User: What is the target, and where does the nanobody sit on it?

Expert: The target is the ATP-binding subunit of an ATP-dependent Clp protease from Gammaproteobacteria, possibly just one domain of it. The site is mostly helical, taking in the start of the chain and a loop farther along. The structures here are computed, and so are the binding outcomes drawn from them; nothing is measured.

User: Here is the target sequence: MKTVLIIKGLRQKYEAHHDVRYTNKAIQAAVDLSVKYITDRHLPDKAIDVIDEAGAKTRLIAPSKRKKTINVSDIESVVAKIARIPEKNGF

And the starting nanobody, my first template: QVQLQESGGGLVQAGGSLRLSCAASGQTSGIDLMGWFRQAPGKEREFVALIYLRGGKTYYADSVQGRFTISRDNAETTVYLQMNSLKPEDTAVYYCAAAGPSDYNSDDLFKYWGQGTQVTVSS

Modelled complex:
């Protein structure tokens, strides 16, 4: 049973809360990268935290320039921050 | 090894309530996460609710938020799913699931599953 099913069950909550959409690949990346790089937390929480952080990050952008779609690169940036990986040396 | 046994399924009219139970037995000391999934005929299994056995933190699928409540018995490794305001779309086989030690970090999170209990909601 894949953890992504839990994230899919919660997806609409975070899309509505952050006014964004997540690609299917972004959702899978949140699970996969949190498993690989976030070792001080556990599933499902670490994948949920990544999804939430990626959506929340859009609030740092001016309203007229906010992207509506969270893709894999957005997930990679969040995981790099949480895992303390320099983004230039990232994935 | 861990064995999970569901009970409490049945037939109920729309708007009604039902309470499912899942008792874990065997080597339960390593279980730190339990939850419920469901599968309707011809559909993929979907997440319903989960609870951390330490601390009691819960998550609910959007489709059941506000209607279903997951809880646990602290004295036993038993979780409950209180299902209120039931709808025909809640009709499914409900499966209890449990996750092993917290240091095991796998995409396939739940390793232990019950046999399922049928819930049927008539209109």

What touches what, numbering each chain sequentially?

Expert: The binder's framework residues F37, R45, F47 and W113 cover the target's M1, I6 and L10, while binder D62 hydrogen-bonds to the target backbone at G9, Q12 and K13. In CDR2, Y52, K57 and Y59 converge on target D45. CDR3 reaches the target's first three residues, along with L43 and K46.

User: Rate the binder change N105Q: helps, hurts, or neutral?

Expert: Neutral, as predicted, so the template stays. In CDR3, N105 hydrogen-bonds to target K46. The longer glutamine keeps that bond and also reaches the backbone of target R41, while binder F110 loses contact with target I6. The gain and loss may offset each other.

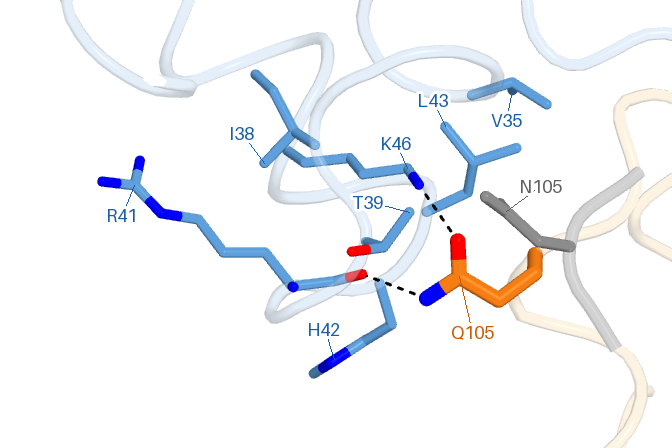
N105Q near target R41, H42, L43 and K46, with the old side chain gray, the new one orange and target residues blue. Throughout, dashed lines are the polar contacts of just the one model drawn; the description keeps to bonds found in a majority of the models.

User: Do Y52N and D107M together make it bind better?

Expert: No, predicted binding is worse, and neither is kept. In CDR2, Y52 packs against target D45 and hydrogen-bonds to it. In CDR3, D107 forms a salt bridge with target K2 and backbone bonds with T3. Asparagine is shorter and methionine uncharged, but the variant has no reliable modelled placement, and the two effects cannot be separated.

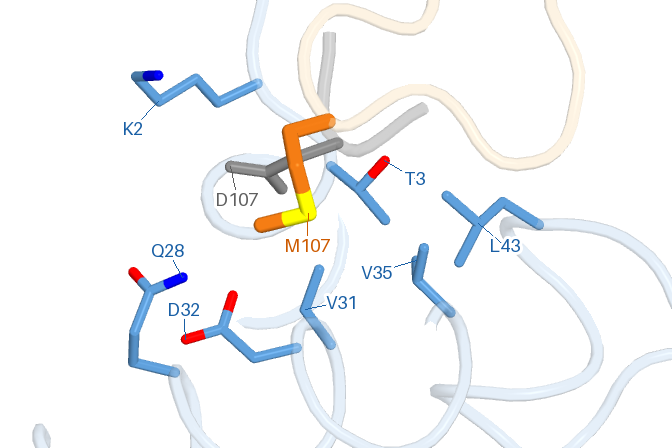
D107M with target K2, T3, V31 and D32 among the surrounding residues.

User: What consequence do Y59K and L109V have?

Expert: Predicted binding becomes far weaker, so both are dropped. Binder Y59 lies against target D45 and I48 and hydrogen-bonds to D45, while L109 in CDR3 rests on target L43. Losing the ring and shortening the leucine could each cost packing, though the new complex is too uncertain to show it.

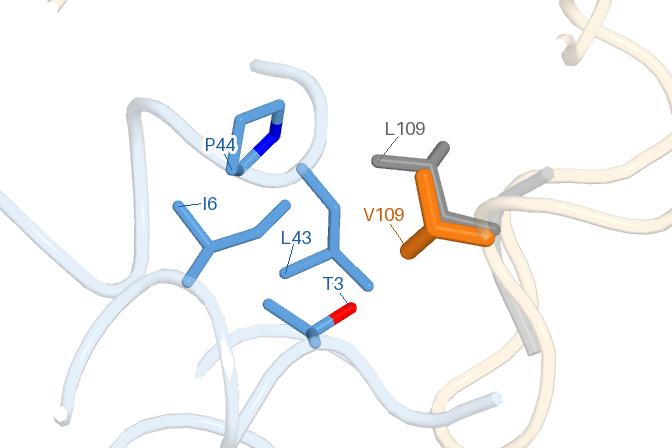
L109V beside target T3, I6, L43 and P44.

User: Before I put Y52R on the order sheet, does it hurt binding?

Expert: No, it is predicted to help, and it becomes the template. Arginine replaces tyrosine's hydrogen bond and packing at target D45 with a salt bridge, and also bonds to the backbone of target L43. Binder L33 gains contact with target P44, while binder K57 gives up its bridge to D45 and F110 leaves target I6. A long, positive side chain seems well matched to an acid with backbone nearby.

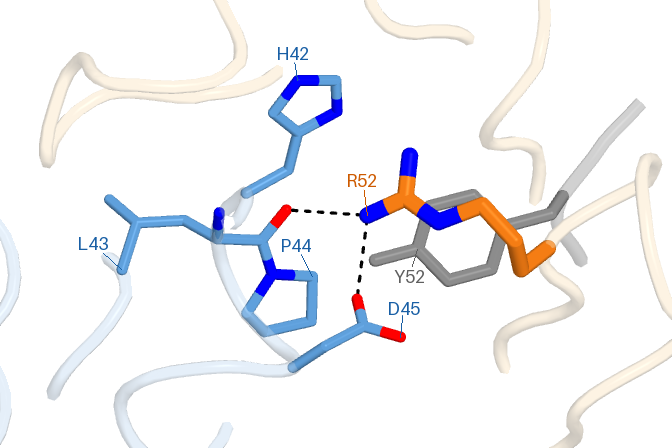
Y52R facing target H42, L43, P44 and D45.

User: Does L109T tend to improve or spoil binding?

Expert: It spoils it in the prediction, and the template is unchanged. Here binder L109 contacts target L43 and P44 and makes a backbone bond with M1. Threonine trades these for a hydrogen bond to target T3, apparently poor compensation for the lost hydrophobic packing.

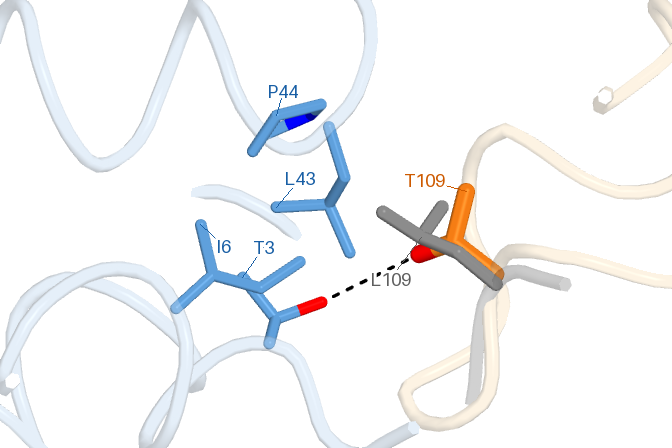
L109T among target T3, I6, L43 and P44.

User: How would you rate L50I with S106E?

Expert: The pair is predicted to help, and both enter the template. Binder position 50, in CDR2, shifts from target I6 to P44. In CDR3, S106 only grazes target T3 and L43, whereas glutamate bonds through its backbone to T3 and leans on V31, despite the like charge of nearby D32.

Binder F110 regains target I6, but binder Y104 lets go of target H42 and L43, and N105 of target K46. Neither change can be credited alone.

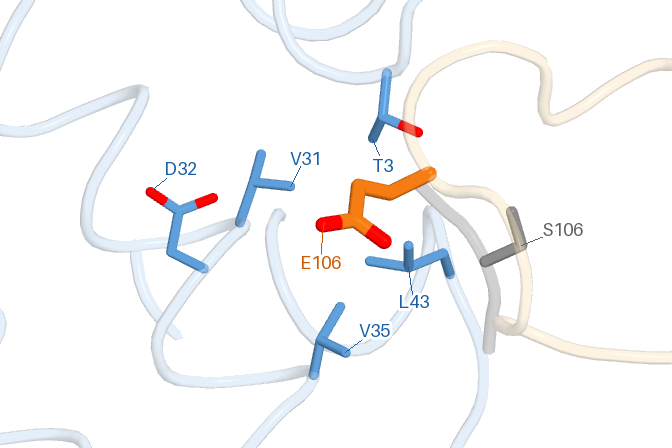
S106E near target T3, V31, D32, V35 and L43.

User: Does Y104I make it bind better?

Expert: No, predicted binding stays about the same, so tyrosine remains. In this template, Y104 of CDR3 has no lasting hold on the target. Isoleucine touches target L43 and binder L109 picks up target P44, but binder F110 slips off target I6. The rearrangement brings no evident net benefit.

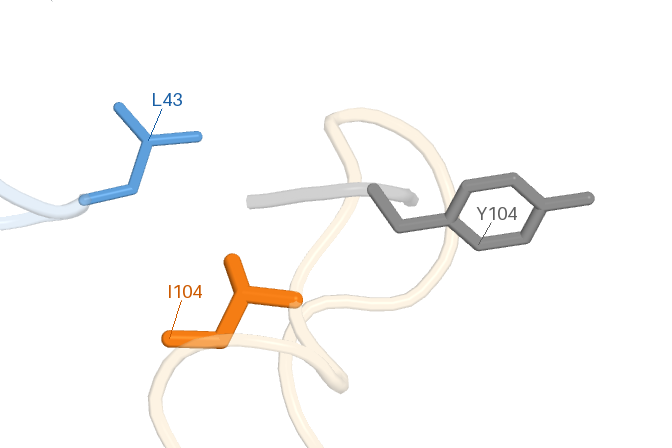
Y104I beside target L43, with the old binder overlaid on the new pose.

User: What does L109T do on the present template?

Expert: Predicted binding becomes weaker, and leucine stays. Its packing on target L43 gives way to glancing contacts with M1, T3 and L43. Binder E106 also loses target T3 and V31, while binder Y104 and N105 recover their earlier partners. Threonine is probably too small and polar to hold this part of CDR3 in place.

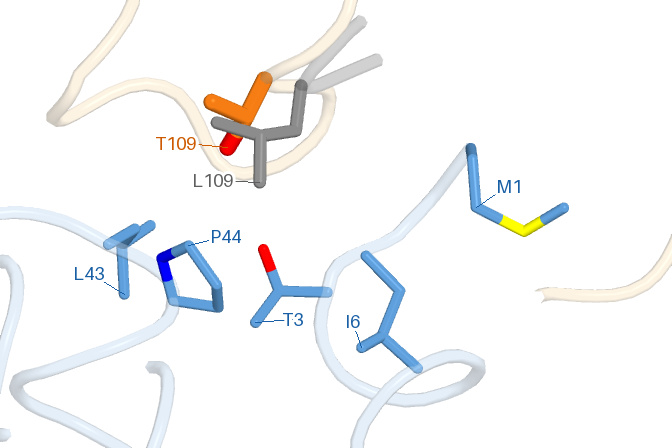
L109T with target M1, T3, I6, L43 and P44.

User: Before I order L109F, does it hurt?

Expert: Yes, predicted binding suffers badly, so it is not kept. Phenylalanine reaches target P44 as well as leucine's partner L43, and binder D108 settles against target M1. However, binder E106 loses its backbone bond to target T3 and its contact with V31. The ring may be too bulky for the loop to sit as before.

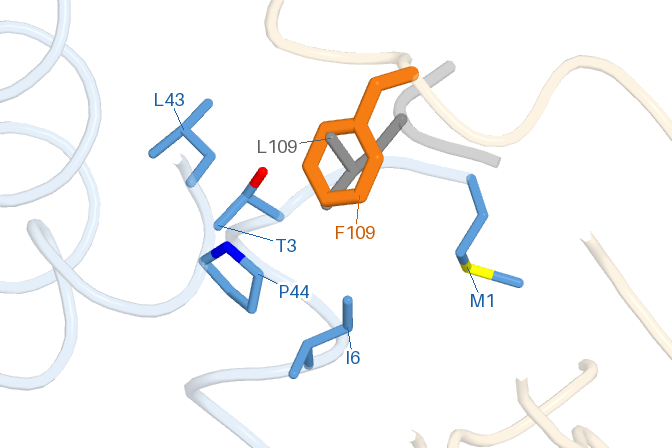
L109F surrounded by target M1, T3, I6, L43 and P44.

User: Does E106P improve or spoil binding?

Expert: It is predicted to improve it, and this round gives the new template. Proline preserves the backbone bonds to target T3, packs against V35 and L43 instead of V31, and removes the negative charge near D32. Binder Y104 gains target H42 and L109 gains target P44, though F110 loses target I6. Relieved repulsion, nonpolar packing and a stiffer loop could all contribute.

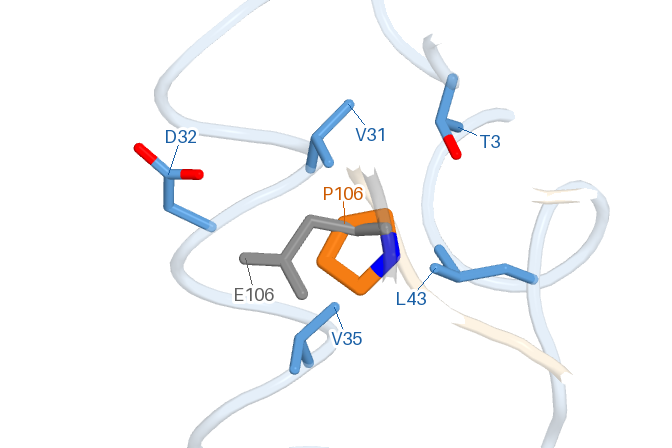
E106P beside target T3, V31, D32, V35 and L43.

User: Rate L33F: helps, hurts, or neutral?

Expert: It hurts greatly in the prediction, and the template stands. In CDR1, L33 rests on target P44. Phenylalanine spreads across target L43, P44 and D45, but binder R52 loses its bond to the L43 backbone. The ring plausibly crowds the arginine, so broader contact comes at a price.

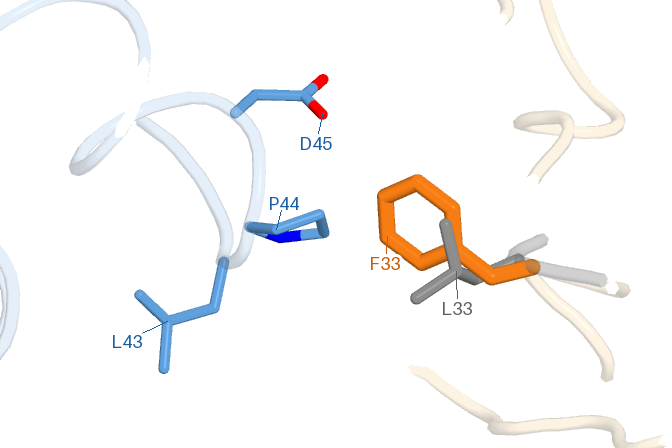
L33F against target L43, P44 and D45.

User: Does Y104D give better binding?

Expert: No, predicted binding is about the same, and it is not carried forward. Aspartate keeps tyrosine's contact with target H42 and adds packing and a hydrogen bond to the backbone at L43, plus a salt bridge with K46. These contacts don't explain the flat result, though the cost of taking a charge out of water may cancel them.

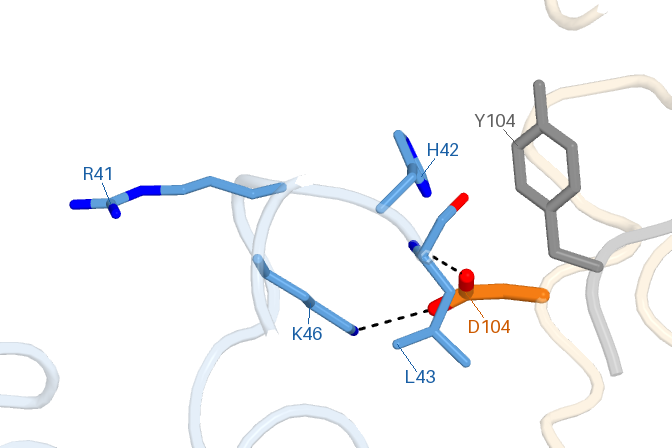
Y104D near target R41, H42, L43 and K46.

User: What consequence does R52F have?

Expert: Predicted binding becomes far weaker, so arginine stays. Phenylalanine lies against target P44 and D45, but can form neither the salt bridge to D45 nor the bond to the L43 backbone. Together with Y52R, this suggests that the position needs a polar tip with enough reach.

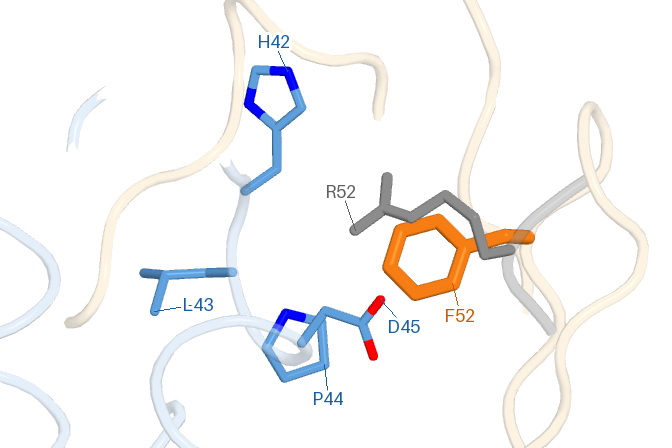
R52F beside target H42, L43, P44 and D45.

User: Before I order L109F with proline now at 106, does it hurt?

Expert: Yes, the predicted loss is large, and leucine is retained. Both side chains pack against target L43 and P44, with a backbone bond to M1, and binder Y59 even gains target P44. The contacts don't account for the drop. A poor fit for the ring would be consistent with both phenylalanine rounds.

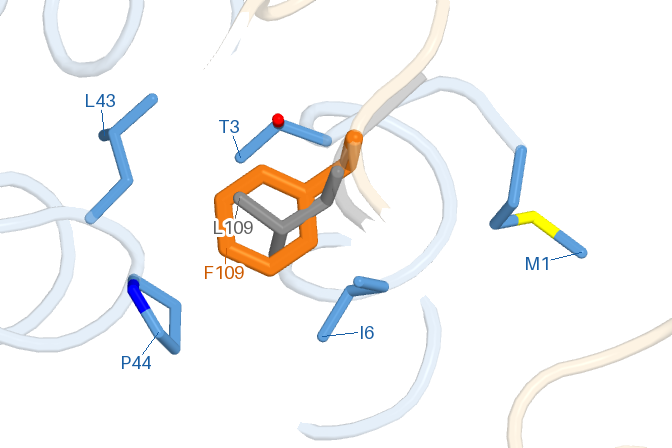
L109F among target M1, T3, I6, L43 and P44.

User: Does P106D improve or spoil binding?

Expert: It is predicted to spoil it severely, so proline remains. The backbone bonds to target T3 and the packing on V35 disappear, leaving aspartate just brushing L43. New bonds from binder Y104, N105 and D107 to target L43, K46 and K2, respectively, don't compensate. Charge alone is an unlikely explanation, since glutamate holds T3 from this position. Aspartate may be too short to offer nonpolar packing, and it lacks proline's rigidity.

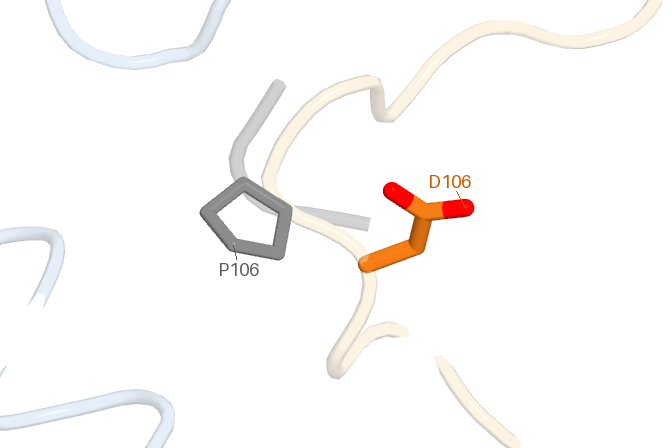
P106D with the old binder overlaid on the new pose and no target residue near enough to draw.

User: How do you rate I50T with D108E?

Expert: The pair is predicted to hurt, and neither is kept. Threonine at binder position 50 loses isoleucine's contact with target P44, and binder Y59 loses its hydrogen bond to target D45. In CDR3, E108 bonds to the backbone of target M1 just as aspartate does. That makes I50T the likelier cause, but no variant isolates it.

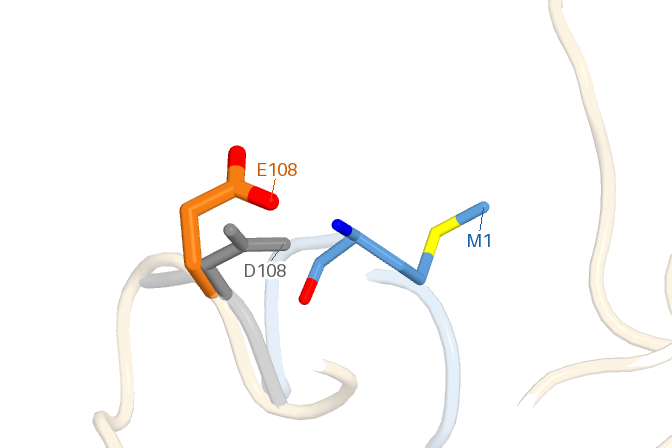
D108E next to target M1.

User: Which design is best overall?

Expert: The template from the E106P round, which carries L50I, Y52R and S106P relative to the start. Its predicted binding is far better than the original's, and its interface is modelled with confidence.

Its sequence is: QVQLQESGGGLVQAGGSLRLSCAASGQTSGIDLMGWFRQAPGKEREFVAIIRLRGGKTYYADSVQGRFTISRDNAETTVYLQMNSLKPEDTAVYYCAAAGPSDYNPDDLFKYWGQGTQVTVSS

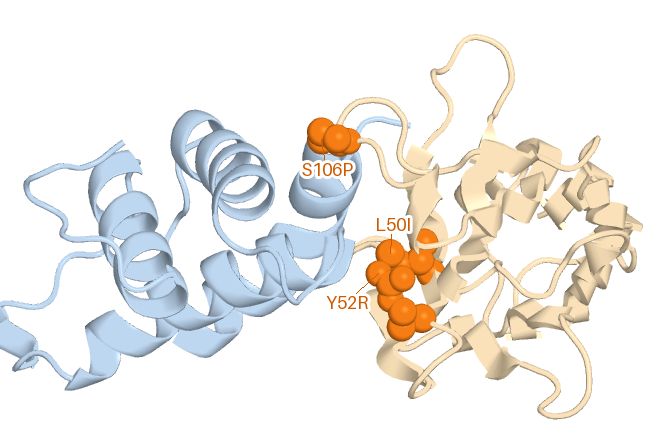
The final complex, with the target pale blue, the binder pale orange and the side chains that differ from the start as orange spheres.

User: So what does this target want from a binder?

Expert: The predictions favor a long, positive side chain at binder position 52, where arginine engages target D45 and the L43 backbone. Around it, they favor medium-sized aliphatic residues: binder L33 and I50 on target P44, and L109 on target L43 and P44. At binder 106 they favor proline, packed against target V35 and L43 with its backbone bonded to T3.

The binder's framework also carries the modelled interface, with F37, R45, F47 and W113 covering target M1, I6 and L10, and D62 bonding to the backbone at target G9, Q12 and K13. These are never varied, so their preferences are unknown. Binder Y59, on target D45 and I48, is changed only in a pair, while positions 104 and 105 tolerate the changes tried.

The predictions argue against phenylalanine at binder 33, 52 or 109, threonine at 109 and aspartate at 106. They favor a close fit around target L43, P44 and D45 over added bulk, even when the larger side chain touches more of the target.